Designing a minibinder for a cupin domain

The target is a cupin type-2 domain-containing protein, and the sequence used here may be just one domain of it. The binding site spans strands and loops, mixing hydrophobic side chains with glycine-rich stretches and a few charges.

Target sequence: MEKVAIDEVDVVNNPLGVHSVRKPVSGALGTDDFAMNYFELEPGESFSGGLHTHHDQEEVFYVQEGEATFEVGREREEVSVAAGEVIRFAPGEFQMGTNESDERTIGFALGAPKARHDFEEMESIVPCRECGEETAHELDLTEEGAFHLTCTECGTEFTMG

Starting binder, 63 residues: GVDKLFFKIVEIAKEENFTFKDLRDSEKAEEFIEKLSKKFPGYSKEYLYEALKLAFQISSMLQ

All structures and binding outcomes here are computed rather than measured. The starting binder touches the target mostly through helix 4, helped by helices 1 and 2. Each trial makes one or two swaps in the reference, the best design so far, and is compared with it.

1. What does F20R/K21M do in helix 2? Prediction: the design ranks worse. Binder Phe20 lies against target Val18, Gly44, Glu45, Ser46 and Gly49, while binder Lys21 only grazes target Pro43. The variant cannot be placed reliably, so its contacts are unknown. Losing the aromatic ring is a plausible cost, but the swaps cannot be separated.

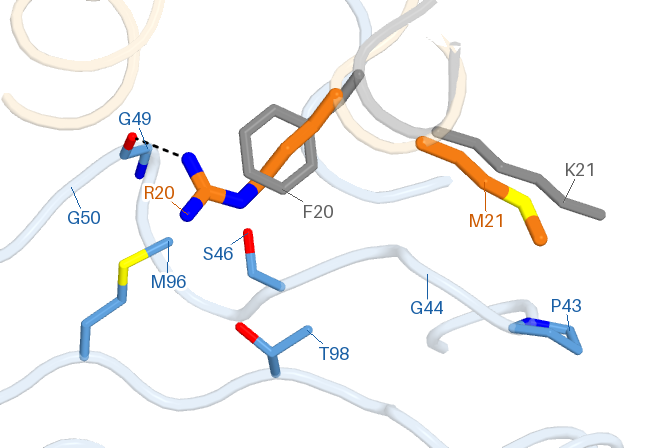
F20R/K21M near target Pro43, Ser46 and Gly49, with old side chains gray, new ones orange and target residues blue. Each close-up shows one of several predicted models, with close polar atoms joined by dashes; the text counts only contacts that most of the models share.

2. How does Y47D/I58L fare in helix 4? Prediction: about the same. Binder Asp47 forms a salt bridge with target Arg129, where tyrosine offers packing. Binder Leu58 keeps target Phe147 and trades Met160 for Leu139. These may be even exchanges, and the starting design remains the reference.

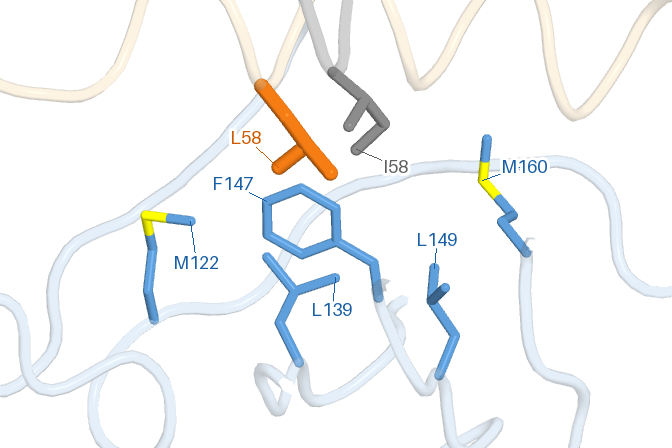
I58L beside target Leu139, Phe147 and Met160.

3. What comes of K14Q/K53H, in helices 1 and 4? Prediction: a large predicted gain, making this the new reference. Binder Lys14 rests on target Leu16, whereas glutamine meets target Pro15 and hydrogen bonds to its backbone. Binder Lys53 has no lasting contact, but histidine settles against target Pro127, as does binder Tyr49. An amide suits exposed backbone and a ring suits proline's flat face, so either swap or both may be responsible.

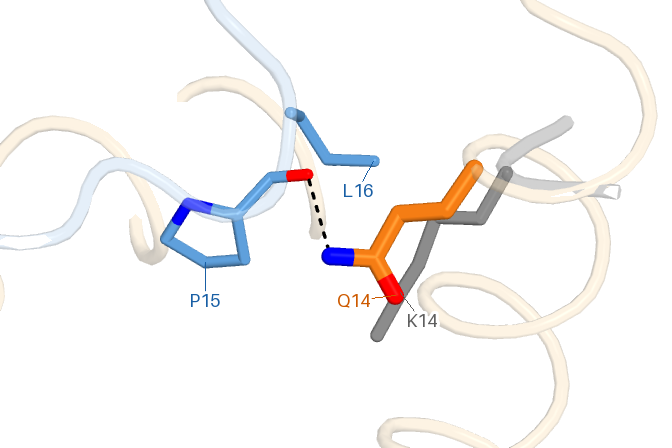
K14Q beside target Pro15 and Leu16.

4. What happens with Q57F in helix 4? Prediction: the modelled interface improves, and the swap is kept. Binder Gln57 touches target Gly49 and Gly50 and hydrogen bonds to Ser124 and the Ile125 backbone. Phenylalanine gives up those bonds but contacts both glycines plus target His52, Met122, Ser124 and Leu139. Filling this partly hydrophobic pocket seems worth more than the polar links.

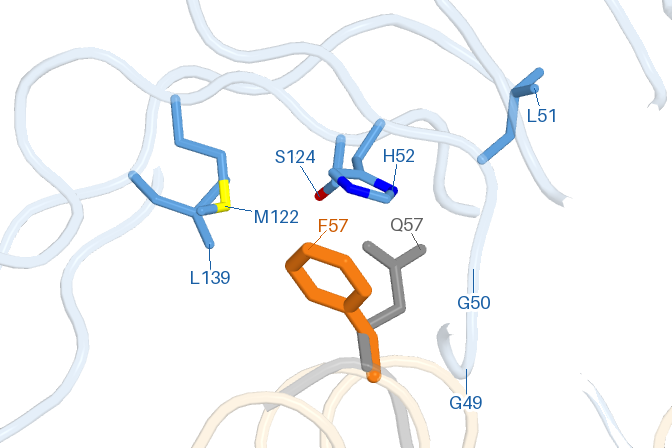
Q57F among target Gly49, Gly50, His52, Met122, Ser124 and Leu139.

5. How does helix 4 respond to E50I/M61I? Prediction: predicted affinity falls. Binder Ile50 retains glutamate's packing with target Pro127 and Phe158, but loses its salt bridge and backbone hydrogen bond to Arg129. Binder Ile61 keeps target Phe119 and exchanges His52 for Met122. The cost could lie in the lost polar bonds or in replacing flexible methionine with a branched side chain.

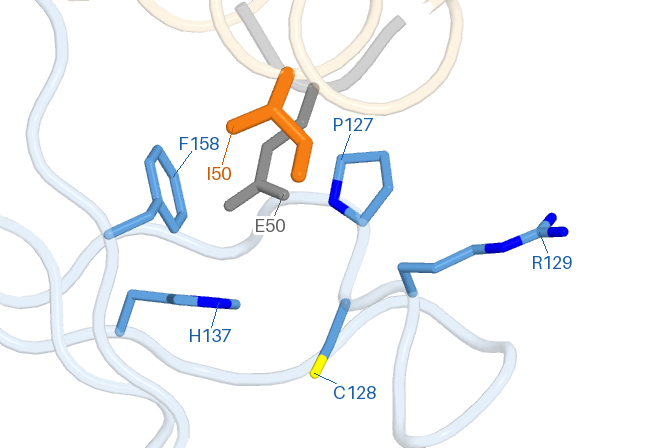
E50I beside target Pro127, Arg129 and Phe158.

6. What does V2P do at the start of helix 1? Prediction: the ranking holds level, so the reference stays. Neither valine nor proline keeps in touch with the target, and proline is often tolerated in a helix's first turn.

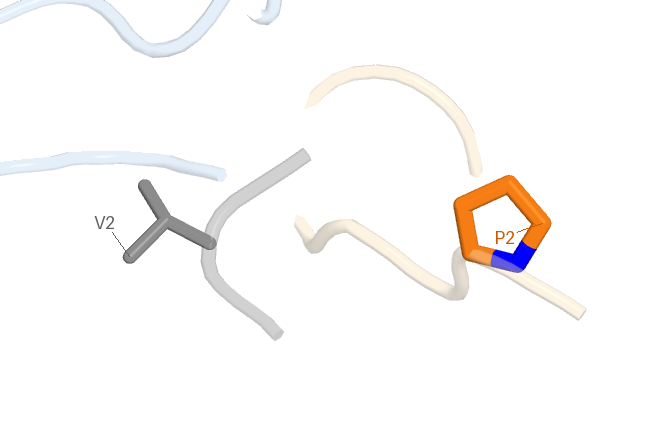
V2P, with the old binder overlaid on the new pose and no target residue close enough to draw.

7. And K4R, also in helix 1? Prediction: no appreciable change. The swap preserves the positive charge, and neither side chain has a steady partner on the target.

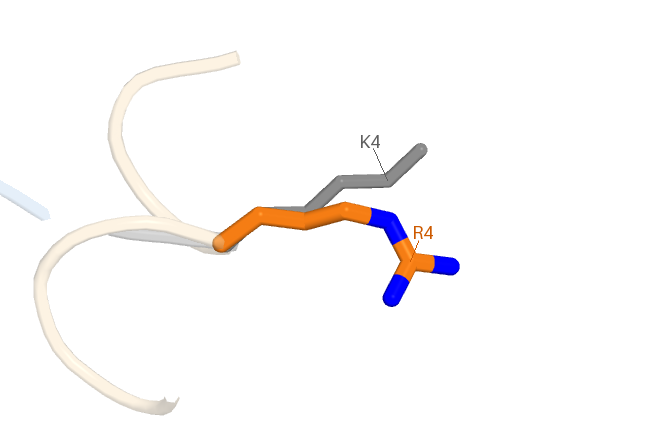
K4R, with no target residue close enough to draw.

8. What does I58L do alone in helix 4? Prediction: predicted affinity stays much the same. Both isomers lean on target Phe147, which appears to accept either shape of hydrophobic side chain.

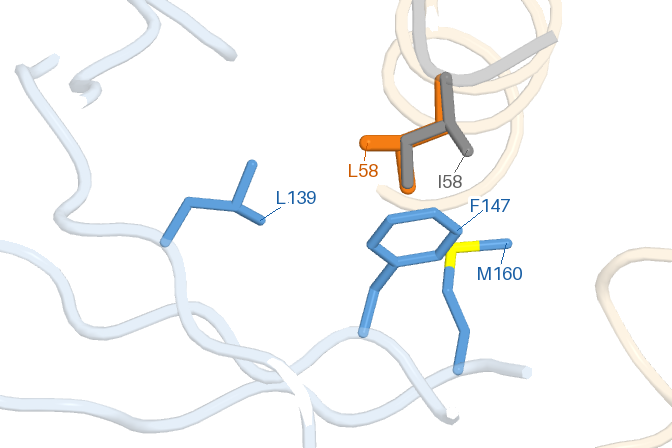
I58L near target Leu139, Phe147 and Met160.

9. Where does F6D/E50N, in helices 1 and 4, lead? Prediction: to a large predicted loss. Binder Asp6 still touches target Met160 and Gly161, but puts a charge where an aromatic ring meets methionine. Binder Asn50 keeps only target Phe158, losing Pro127 and both bonds to Arg129. Either the mismatch or the shorter reach could be costly.

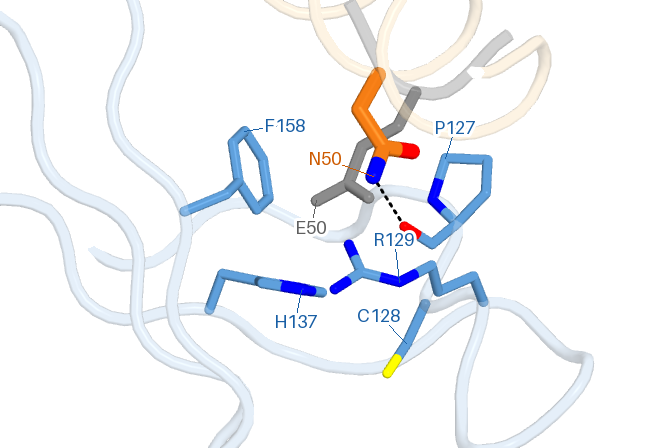
E50N beside target Pro127, Arg129 and Phe158.

10. How does V2P/D3S fare in helix 1? Prediction: it ranks alongside the reference. Binder position 2 still has no stable contact. Binder Asp3 brushes target Gly161, and serine brushes Gly145 as well, probably too lightly to matter.

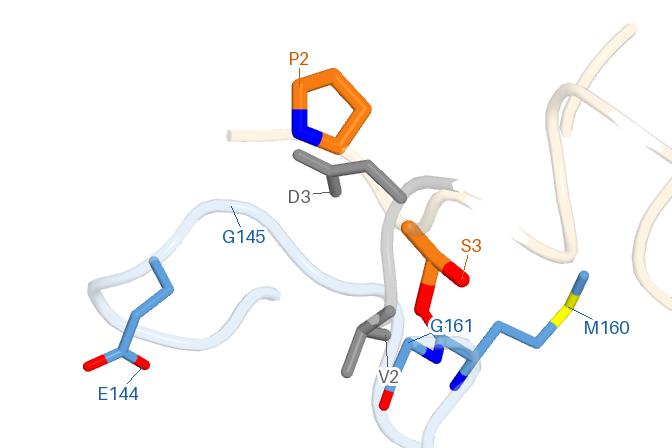
V2P/D3S near target Gly145 and Gly161, with the old binder overlaid on the new pose.

11. What about V2P/L54V, in helices 1 and 4? Prediction: predicted affinity rises, and both swaps enter the reference. Since V2P alone is neutral, L54V is the likely cause. Binder Val54 touches the same target residues as leucine: Val126, Leu149, Phe158 and Met160. The contacts do not explain the gain, though a smaller side chain may fit this hydrophobic patch more comfortably.

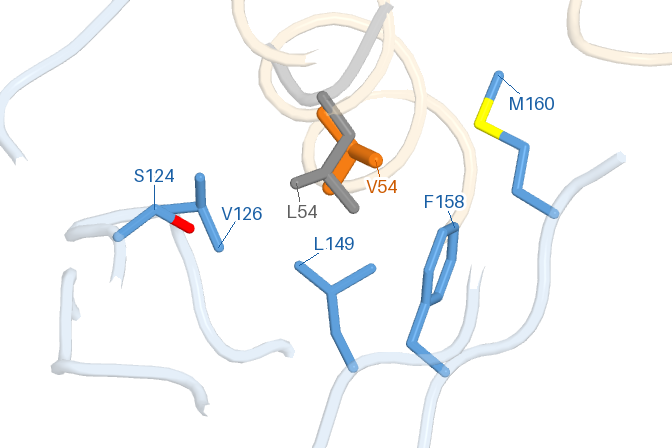
L54V among target Val126, Leu149, Phe158 and Met160.

12. What follows from F6Y/F56I, in helices 1 and 4? Prediction: little difference, and neither swap is kept. Binder Tyr6 preserves the ring's contact with target Met160, while binder Ile56 holds on to target Leu16 and adds Gly49. Both replacements seem to supply comparable nonpolar surface.

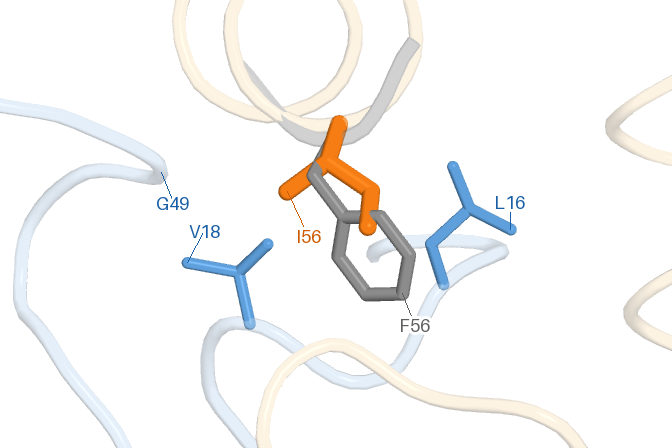
F56I near target Leu16, Val18 and Gly49.

13. How does helix 4 take A55V/I58L? Prediction: the modelled interface is about as good as before. Binder Val55 turns alanine's glancing touch on target Met160 into real packing. Binder Leu58 keeps target Phe147 but loses Phe119. The changes may cancel, or each may be unimportant.

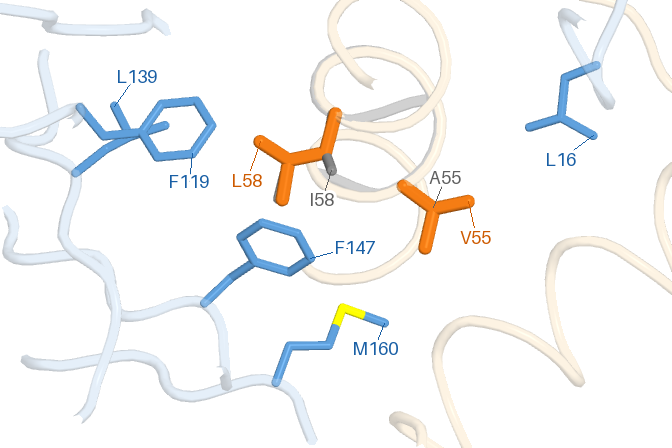
A55V/I58L near target Phe119, Phe147 and Met160.

14. What does N17D do in a binder loop? Prediction: the rank is essentially unchanged. Neither residue engages the target steadily, so the added charge probably has little to act on.

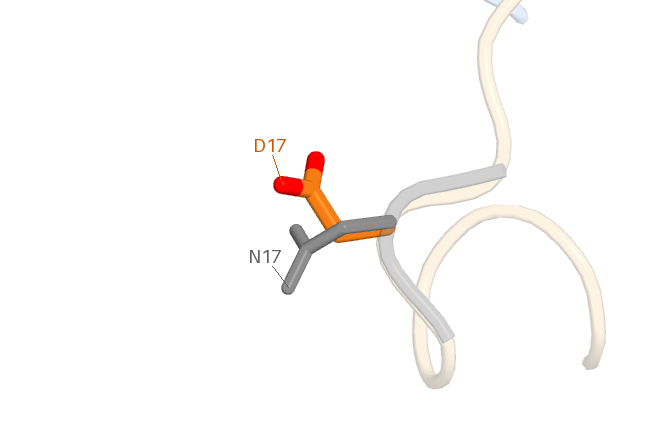
N17D, with no target residue close enough to draw.

15. What is the effect of A51M/M61N in helix 4? Prediction: the modelled interface deteriorates. Binder Met51, like alanine, contacts only target Phe158. Binder Asn61 leaves target His52 and Met122 for a hydrogen bond to the Ser48 backbone. That bond may not repay the lost packing, or the extra bulk at binder position 51 may crowd the fit.

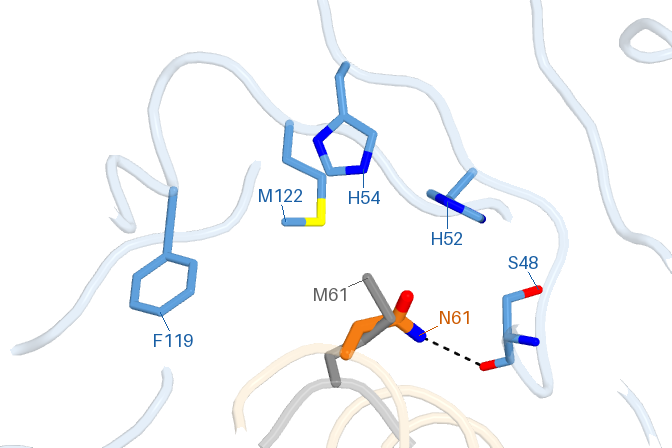
M61N near target Ser48, His52 and Met122.

16. How does P2S/D3N play out in helix 1? Prediction: roughly a tie. Binder position 2 stays unengaged. Binder Asn3, replacing an aspartate with no steady partner, hydrogen bonds to the backbones of target Gly145, Phe147 and Met160. The new bonds bring no clear benefit, perhaps because water serves these groups equally well.

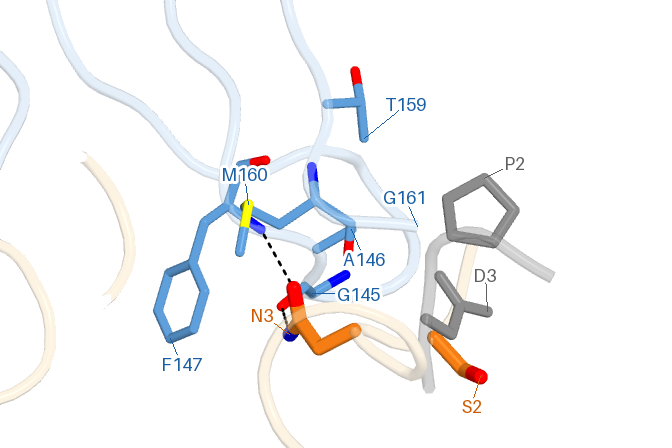
P2S/D3N near target Gly145, Ala146, Phe147 and Met160.

17. What happens with V54Y/F56H in helix 4? Prediction: the design ranks far worse. Binder Tyr54 keeps valine's partners and adds a hydrogen bond to target His137, while binder His56 stays on target Leu16. These contacts alone do not explain the drop. Tyrosine may be too bulky for the patch, or histidine too polar for the leucine.

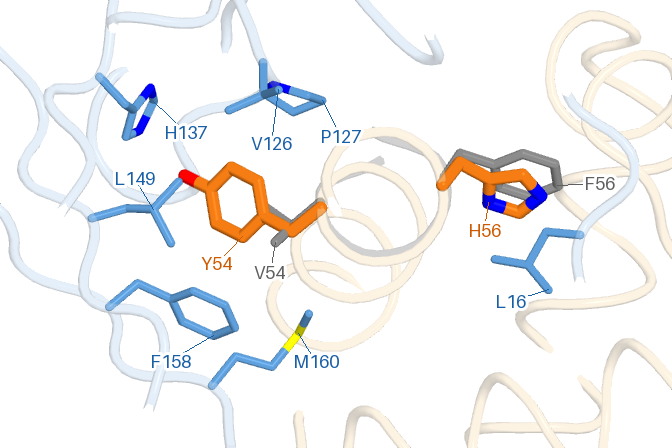
V54Y/F56H near target Leu16, Val126, His137 and Phe158.

18. What does E50Q do in helix 4? Prediction: predicted affinity holds steady. Binder Gln50 loses the salt bridge but hydrogen bonds to target Arg129 and still lies against Pro127 and Phe158. The negative charge itself therefore looks dispensable.

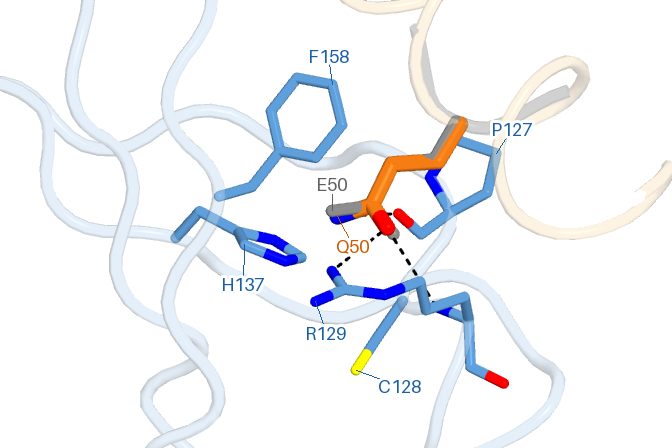
E50Q beside target Pro127, Arg129 and Phe158.

19. How does E50I/F56I fare in helix 4? Prediction: on a par with the reference, which stays. Binder Ile50 rests against target Pro127, Arg129 and Phe158 without glutamate's polar bonds, and binder Ile56 keeps target Leu16. Packing may be enough at binder position 50. That casts suspicion on M61I in trial 5, although the references and accompanying swaps differ.

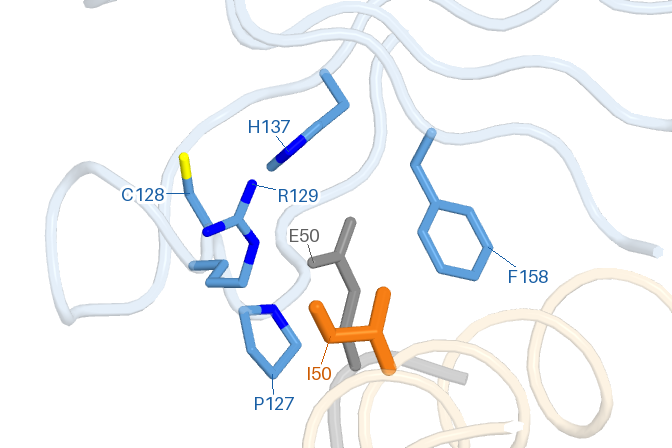
E50I near target Pro127, Arg129 and Phe158.

The best design comes from trial 11 and carries V2P/K14Q/K53H/L54V/Q57F. It ranks far better than the start, and its interface is predicted with confidence.

Final binder: GPDKLFFKIVEIAQEENFTFKDLRDSEKAEEFIEKLSKKFPGYSKEYLYEALHVAFFISSMLQ

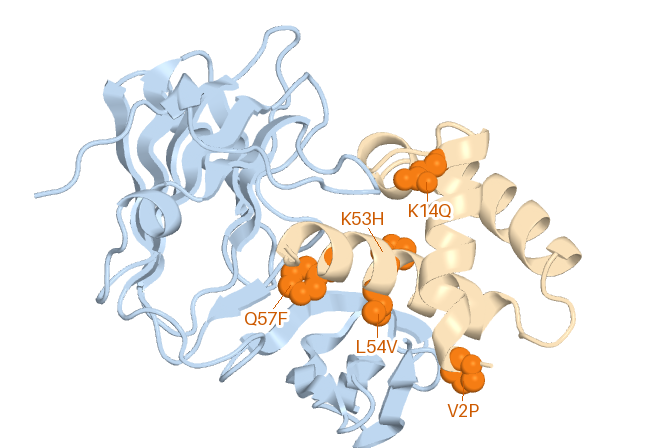
The final complex, with the target pale blue, the binder pale orange and side chains that differ from the start as orange spheres.

The predictions favor a binder whose helix 4 packs closely without crowding. That means an aromatic ring at position 57, by target His52, Met122 and Leu139, and a compact hydrophobic residue at 54, against target Val126, Leu149, Phe158 and Met160. Binder Gln14 and His53 are favored as a pair, each meeting a target proline. Binder position 50 appears to need contact with target Pro127 and Phe158 more than a charge, while 56 and 58 tolerate the hydrophobic alternatives tried.

The predictions also favor keeping aromatic residues at binder positions 6 and 20 and methionine at 61. Charges at 6 or 20, asparagine at 50, bulk at 51 or 54 and histidine at 56 are best avoided, though each warning rests on a paired swap. Swaps at binder positions 2 to 4 and 17 offer little, and extra hydrogen bonds alone are no guarantee of a predicted gain.